A tryptophan on a loop near the N-terminus is the most distinctive residue of this site on the target, an Imm-5-like domain-containing protein. A helical face rich in arginine and lysine makes up much of the rest. The binder is a 65-residue minibinder with two helices.

Target: MNKPTKFKLVWTKEDKPIIELVEKTDQKTLAKWAIDCAERVMPFFEQNFPKDKRPRNAIKTLQDWIDTGVFKMSVIRKASLDAHSAARDVGKDNPARSAARTAGQAVATAHVPTHSLGAAKYALQAVYRATNPTDAEPSVAKERNWQYKHLCNLRKTK

Starting binder: MKKKYDPEEVVLVRLADILNKIVKKIAKEKGFSKQEERKLSIKVMNALFKLLEELVDAGVVDYLE

Modelled complex:
Amino acid sequence: MNKPTKFKLVWTKEDKPIIELVEKTDQKTLAKWAIDCAERVMPFFEQNFPKDKRPRNAIKTLQDWIDTGVFKMSVIRKASLDAHSAARDVGKDNPARSAARTAGQAVATAHVPTHSLGAAKYALQAVYRATNPTDAEPSVAKERNWQYKHLCNLRKTK
Amino acid sequence: MKKKYDPEEVVLVRLADILNKIVKKIAKEKGFSKQEERKLSIKVMNALFKLLEELVDAGVVDYLE
């Protein structure tokens, strides 16, 4: 029996078009893309935990890096760990948890561009967890397509 | 340090940092372009996710969760 109810974070054939774009996209464009992927799913966290600002602060920290170019490891690491701590405060198998982890991966893009793929993948997990079992895979596919087209668009307008 | 993070989060963040340093060292030694370094970084990150999923399936970590 195949168990389709668990969303895997390892990259699959369906992720290949995005991976190929990320391989050749500059770090600041990837950071912007990671923010935009996170913003798609942030309502899952913020509507349920409006007083917990840790995931939002991670997104703001990444935006600050985009704006200034100033990189400090302690600032990025703290923002990332704080967002992941917010995720741990949410129950398992919950789209809000995935949204917080999306923000934690997004801010790490300032350190390593590849974390943008981690953010995109956690955003897909949030969609998966937020959607009825019957509709989950089609909804993930639709969101993945948006992520792909959006990265294409950001690459054109940089 | 007053504020504590779950040890699983700290260890996994540090493991990712170590792996990134290894990727950068290999890229420098081999004269990789930025795109070649990015490809290696992606491969290494995917391998980390595979390892973590095996550990999650074994019930020993929940970082990816």

All structures and outcomes here are computed, not measured. Each mutant is made from the working design, the best one so far, and compared with it. Mutations always refer to the binder.

## Mutant 1: Y5E, K50L, E65R

The predicted effect of these mutations on binding is neutral. Glu5 gives up the tyrosine's contacts with target Leu81 and Asp82, while Leu50 meets target Val10 as lysine did. Arg65 loses the salt bridge to target Arg129. The binder repositions and its Asp6 and Glu8 pair with target Arg101, which may compensate.

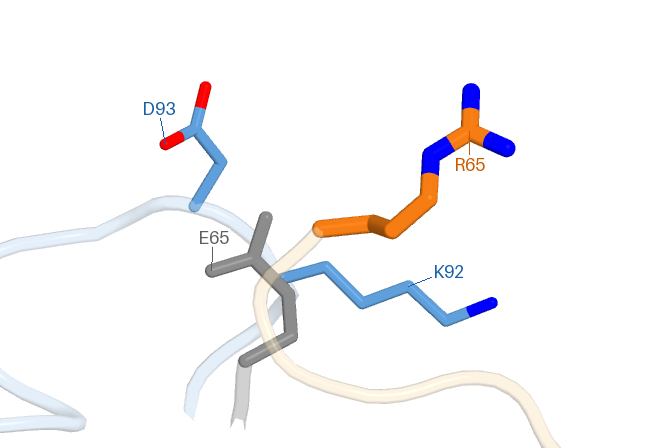
E65R near target Lys92 and Asp93, with the old binder laid onto the new pose, the old side chain gray, the new one orange and target residues blue. Only one of the repeated predictions is pictured each time, with dashes for its possible hydrogen bonds; the text goes by what most predictions agree on, which may be fewer bonds.

## Mutant 2: D6E, F49I, E53H

In the presence of these mutations, modelled binding appears unaffected. Glu6 loses the aspartate's salt bridge to target Arg88. On helix 2, Ile49 still covers target Val10 and Trp11 and adds Leu9. His53 keeps a hydrogen bond to the target's Leu9 backbone but drops the one to Val10.

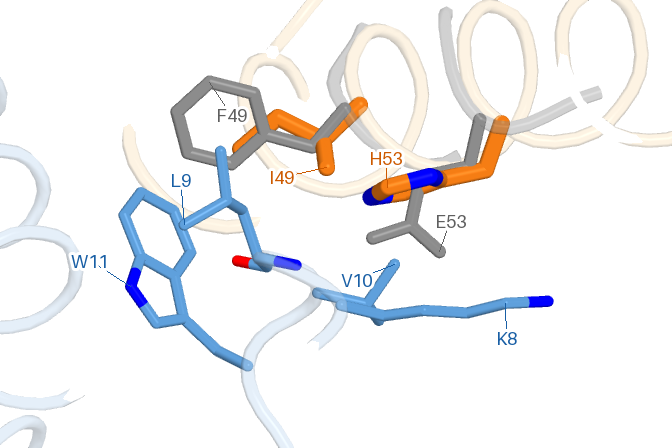
E53H and F49I beside target Lys8, Leu9, Val10 and Trp11.

## Mutant 3: Q35R

With Q35R, the binder is predicted to rank alongside the working design. Gln35 rests against target Glu23, whereas arginine only grazes Glu23 and Lys24. No salt bridge forms despite the nearby opposite charge.

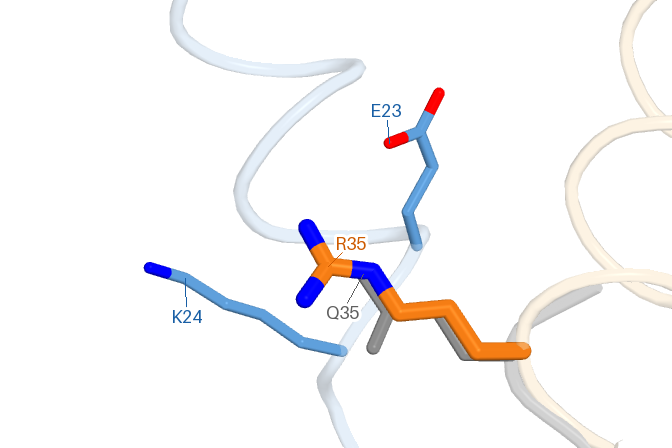
Q35R near target Glu23 and Lys24.

## Mutant 4: I42Q, L64A

With this pair, the binder is predicted to grip the target worse. Ile42, on helix 2, sits among target Trp11, Ile19, Glu23, Thr114 and Leu117. Glutamine hydrogen-bonds to the Ile19 backbone but loses Trp11. Ala64 lets go of target Leu9 and Tyr122, and the binder shifts. Both mutations remove hydrophobic surface, so either could be responsible.

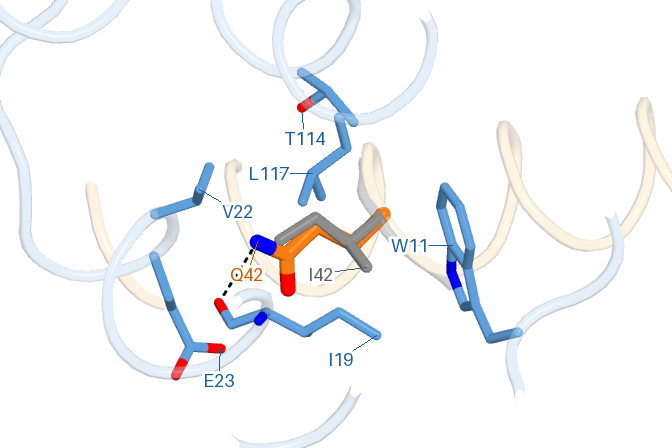
I42Q among target Trp11, Ile19, Val22, Glu23, Thr114 and Leu117.

## Mutant 5: D62E

The computed effect of D62E on binding is neutral. Asp62, in the C-terminal tail, forms salt bridges with target Arg88 and Lys92, while the longer glutamate only brushes Lys92. New pairings of binder Asp6 and Glu8 with target Arg101 may offset the loss.

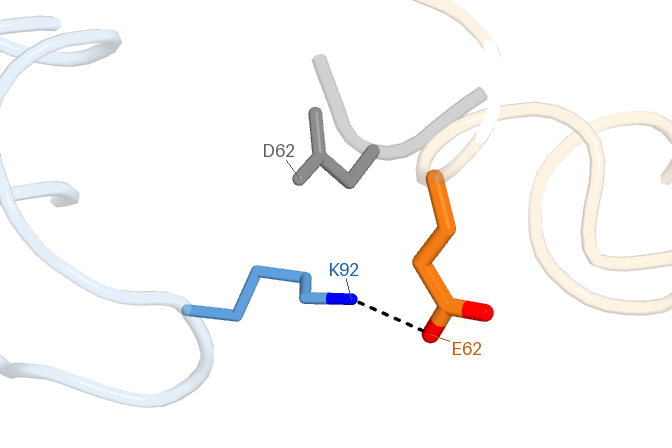
D62E near target Lys92, with the old binder laid onto the new pose.

## Mutant 6: Y5A, Q35M

In the presence of both, predicted binding appears unchanged. Ala5 loses the tyrosine's hold on target Leu81 and Asp82, Met35 only skims target Glu23 and Lys24, and the binder settles differently. As in mutant 1, Tyr5 looks dispensable.

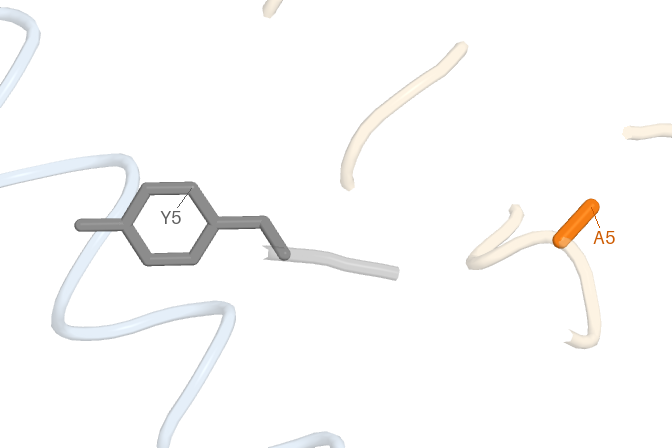
Y5A, with the old binder laid onto the new pose and no target residue close enough to draw.

## Mutant 7: D17T, N46Q

With these mutations, the binder is predicted to rank above the working design. On helix 1, Thr17 trades a salt bridge with target Arg77 for a hydrogen bond, and also lies against target His111. On helix 2, Gln46 stays on target Trp11 but loses the asparagine's bond to its backbone. The added His111 contact may help, though neither mutation is tested alone. Both carry forward.

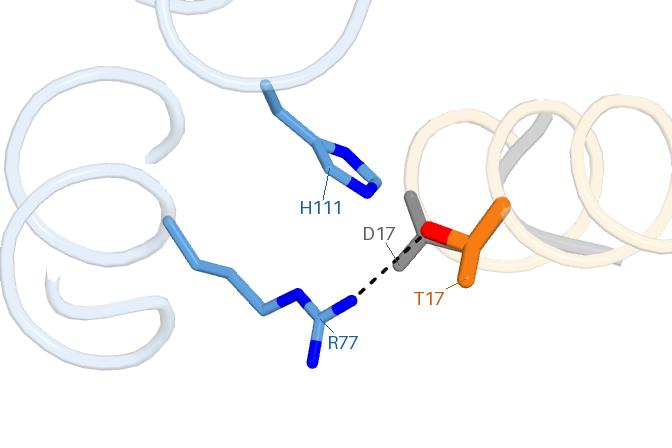
D17T beside target Arg77 and His111.

## Mutant 8: F49M

With F49M, the modelled binder grips the target about the same. Methionine keeps the phenylalanine's contacts with target Leu9 and Trp11 and adds Val10, while binder Ile42 slips off target Glu23 and Thr114. An aromatic ring seems unnecessary here.

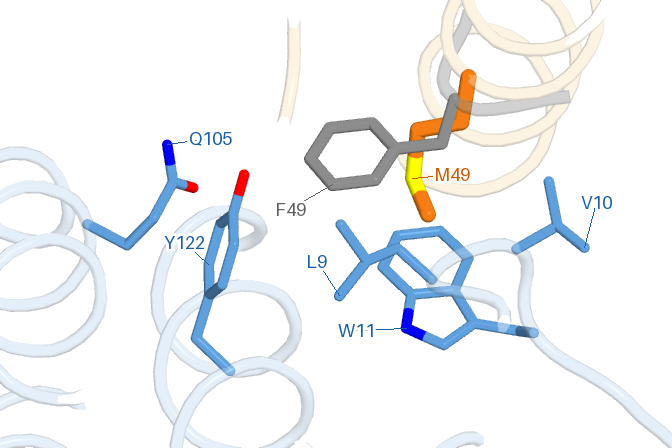
F49M with target Leu9, Val10, Trp11, Gln105 and Tyr122.

## Mutant 9: K50M

The effect of K50M on predicted binding is neutral. Methionine leans on target Val10 just as lysine does. That contact probably needs only the carbon part of the side chain, which leucine also supplies in mutant 1.

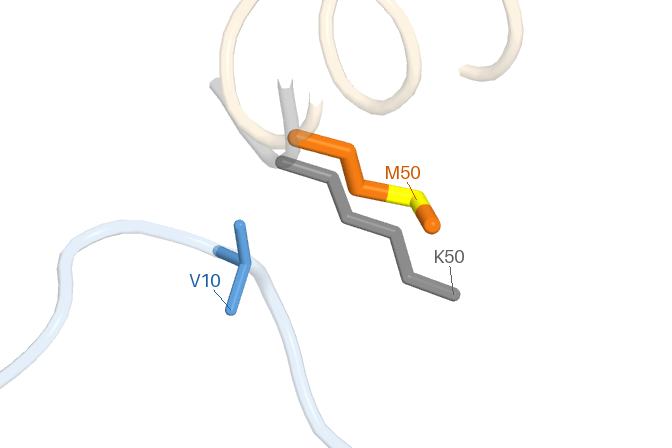
K50M next to target Val10.

## Mutant 10: I42Y, E65Y

In the presence of this pair, predicted binding appears greatly diminished. Tyr42 touches target Trp11 and Ile19 but loses Glu23, Thr114 and Leu117, suggesting that the ring does not fit the isoleucine's space. Tyr65 gives up the salt bridge to target Arg129 and turns toward Lys6 and Phe7. Position 65 tolerates arginine in mutant 1, so I suspect position 42, but the two effects are not separated.

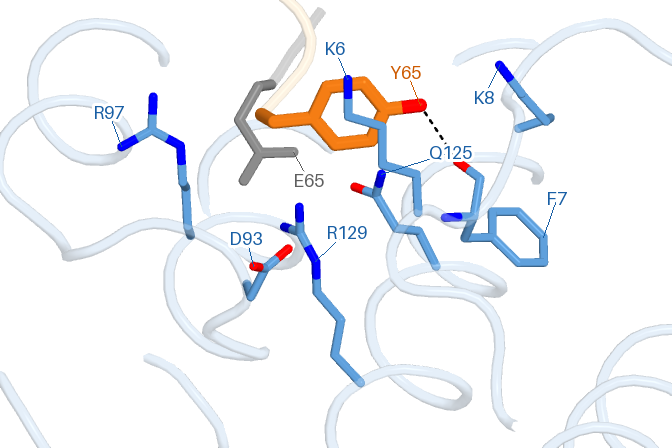
E65Y with target Lys6, Phe7, Asp93, Arg97 and Arg129.

## Mutant 11: K34P, Q35E, D62I

With these three, the binder is predicted to rank below the working design. Position 34 makes no lasting target contact as either residue, though proline could alter helix 2. Glu35 puts a negative charge beside target Glu23, and Ile62 forfeits the salt bridge to target Lys92. Any of these might contribute.

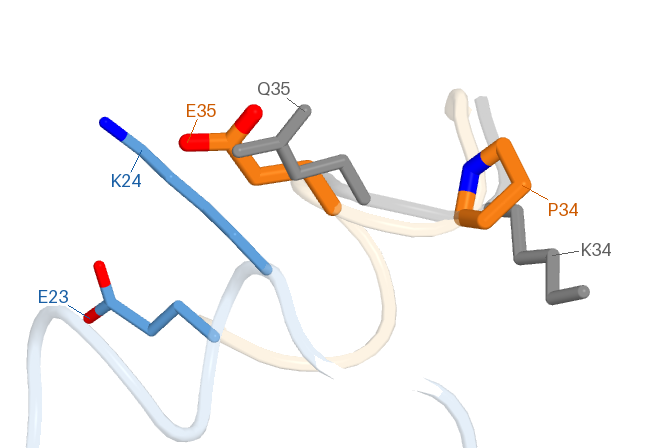
Q35E and K34P near target Glu23 and Lys24.

## Mutant 12: Y5E, D6A, K39F

With this set, the binder is expected to grip the target worse. Glu5 keeps target Leu81 but loses Asp82, and Phe39 has less contact with target Glu23 than lysine does. Ala6 still touches target Arg88 but cannot form a salt bridge. Since Y5E is tolerated in mutant 1, the other two are likelier causes.

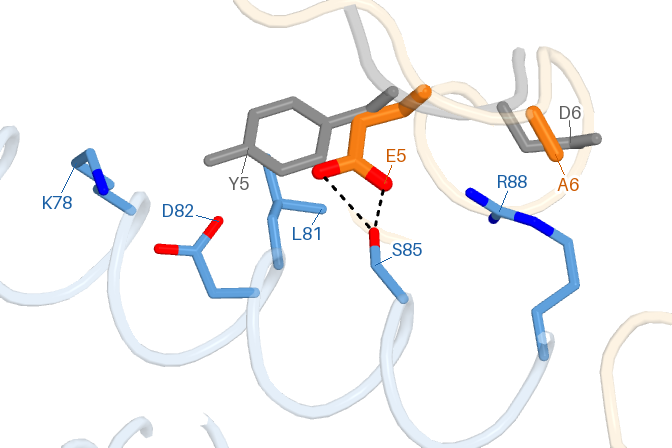
Y5E and D6A with target Lys78, Leu81, Asp82, Ser85 and Arg88.

## Mutant 13: E9N, R38L

The predicted effect of this pair on binding is strongly negative. Glu9, on helix 1, forms salt bridges with target Arg88 and Arg101, whereas neutral asparagine only hydrogen-bonds to Arg88. Leu38 stays against target Glu23 and Pro113 but cannot make the arginine's hydrogen bonds to the Val22 and Thr25 backbone. Polar interactions go at both sites, so the cause is ambiguous.

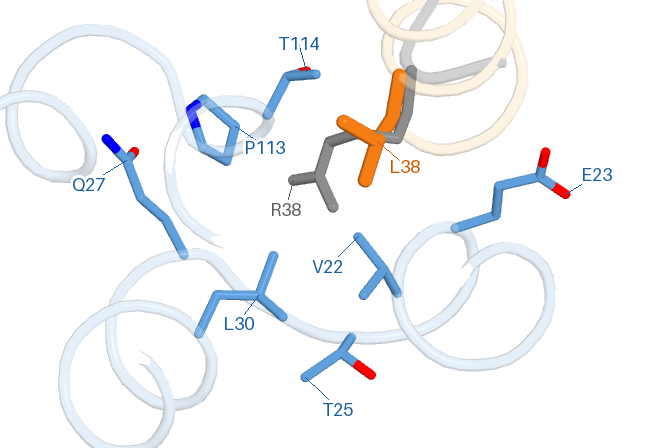
R38L with target Val22, Glu23, Thr25 and Pro113.

## Mutant 14: I42L

In the presence of I42L, computed binding appears diminished. Leucine keeps target Glu23 and Thr114 and gains Val22, but loses Ile19 and Leu117. The two side chains are isomers, so shape is the likely reason: isoleucine branches closer to the backbone.

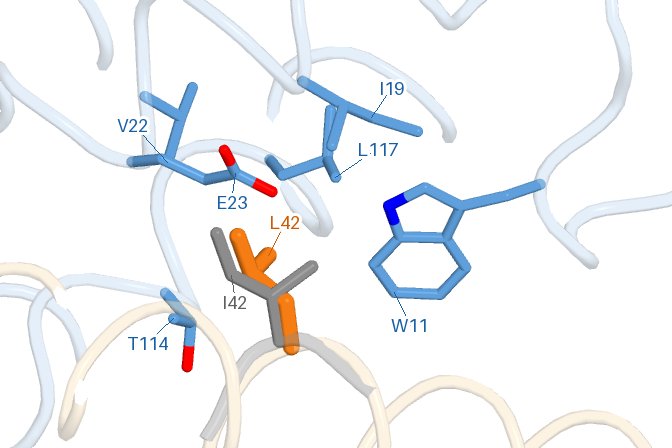
I42L among target Ile19, Val22, Glu23, Thr114 and Leu117.

## Mutant 15: E9D, V13F, R38M

With these mutations, the binder is predicted to rank above the working design, and all three carry forward. Asp9 keeps the salt bridges to target Arg88 and Arg101 and adds contact with His84. Phe13 leaves target Leu81 and spreads over Met73, Arg77 and Ser80, plausibly burying more surface than valine.

Met38 stays on target Glu23 and Pro113 without the arginine's hydrogen bonds. Those bonds thus seem expendable, which points to the lost charge at position 9 as a cause in mutant 13. No single mutation can be credited with the gain here.

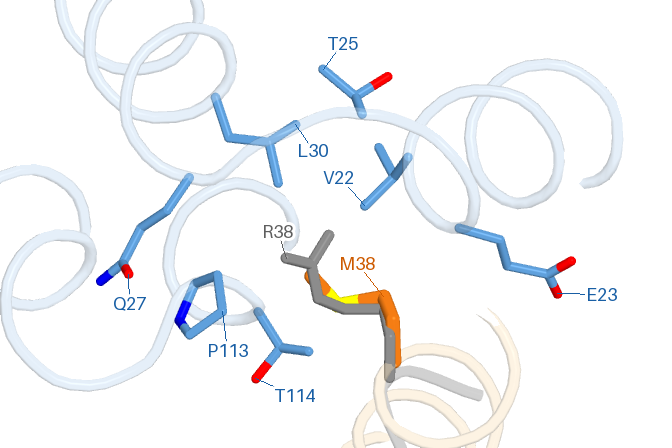
R38M with target Val22, Glu23, Thr25 and Pro113.

## Mutant 16: E8A, F49N, E65D

With this trio, the modelled binder grips the target about the same. Ala8 drops a salt bridge to target Arg88, and Asn49 exchanges target Leu9 and Trp11 for Val10. Asp65 preserves the salt bridges to target Arg97 and Arg129. Even a polar residue is tolerated at 49 in this combination.

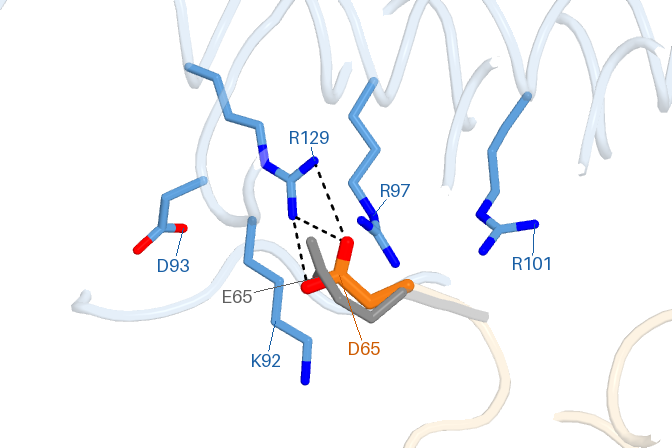
E65D with target Lys92, Asp93, Arg97, Arg101 and Arg129.

## Mutant 17: Y5H, Q35L, I42V

The predicted effect of these mutations on binding is neutral. His5 retains target Leu81 and the hydrogen bond to Asp82, and Leu35 settles against target Glu23. Val42 keeps only target Leu117, while binder Lys39 gains a salt bridge to Glu23. Valine shares isoleucine's beta branch, which may be why it is tolerated, although the new contacts could mask a loss.

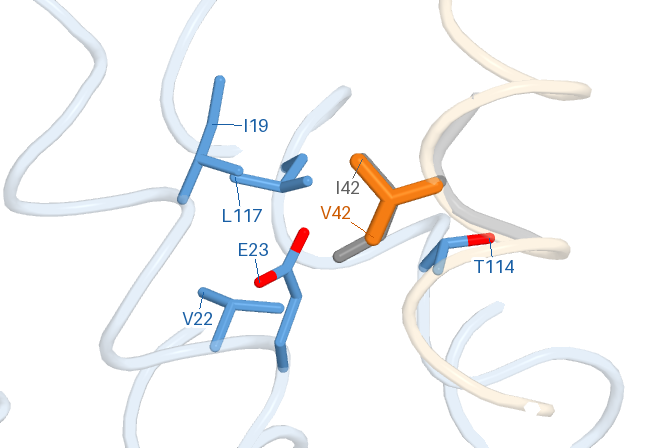
I42V among target Ile19, Val22, Glu23, Thr114 and Leu117.

## Mutant 18: E8R

In the presence of E8R, predicted binding appears enhanced, and the mutation is kept. On helix 1, a salt bridge to target Arg88 gives way to two positive charges near each other. Binder Asp62 also loses its salt bridge to target Lys92. The contacts do not explain this gain.

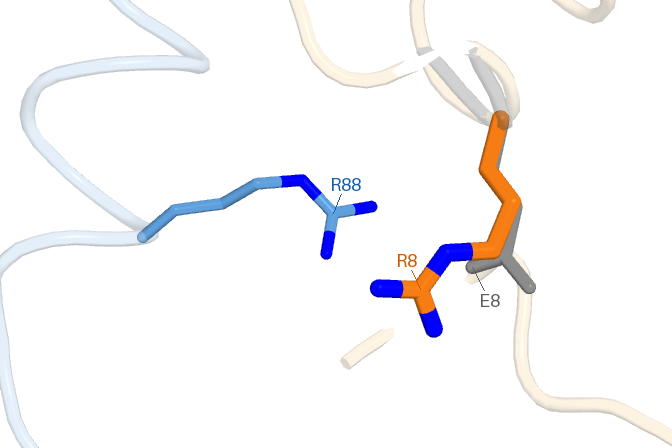
E8R near target Arg88.

## Mutant 19: D6L

With D6L, the binder is predicted to rank below the working design. Asp6, just before helix 1, pairs with target Arg88. Leucine makes no lasting contact, and neighbouring Tyr5 comes off target Leu81 and Asp82. Glutamate also loses the salt bridge in mutant 2 without a penalty, so negative charge in this region may matter more than that particular pairing.

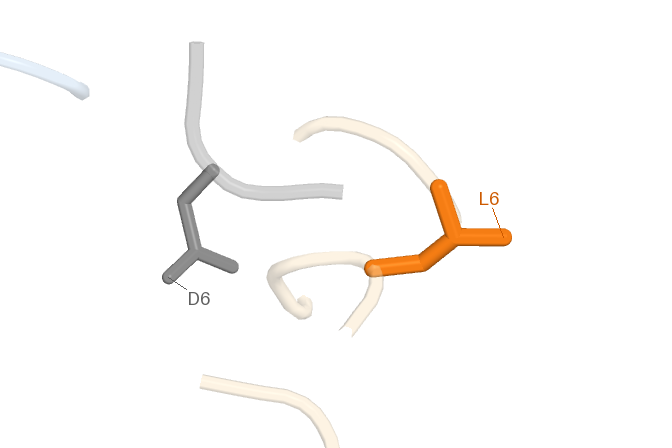
D6L, with the old binder laid onto the new pose and no target residue close enough to draw.

## What this target wants from a binder

The best design overall is mutant 18, which carries E8R, D9 from E9D, V13F, D17T, R38M and N46Q. It is predicted to bind far better than the starting binder, with a confidently modelled interface.

Final binder: MKKKYDPRDVVLFRLATILNKIVKKIAKEKGFSKQEEMKLSIKVMQALFKLLEELVDAGVVDYLE

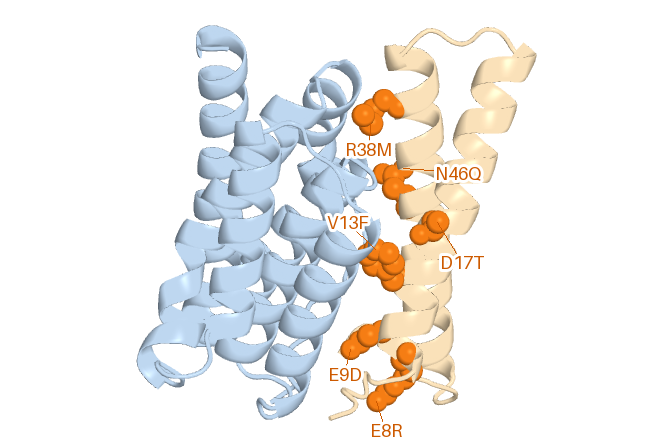
The whole final complex, with the target pale blue, the binder pale orange and side chains that differ from the start as orange spheres.

On helix 2, the predictions favor a beta-branched hydrophobic residue at 42, facing target Ile19, Thr114 and Leu117. Isoleucine works and valine is tolerated in combination. Leucine does worse alone, as do mutants containing glutamine or tyrosine. Binder Met45, Gln46 and Phe49 surround target Trp11, and Met38 covers Pro113, although 49 and 50 accept varied side chains.

Toward target Arg88 and Arg101, the predictions favor acidic residues at binder positions 6 and 9. More acid is not always better, since arginine beats glutamate at 8. Further along helix 1, the favored design has an aromatic ring at 13 against target Met73 and Arg77, and a small polar residue at 17 against His111. Both arrive with other mutations, so their individual value is uncertain.

Binder positions 5, 35 and 65 are fairly permissive. On weaker evidence from combined mutations, the predictions argue against proline at 34, an acid at 35 beside target Glu23, phenylalanine at 39, isoleucine at 62, alanine at 64 and tyrosine at 65.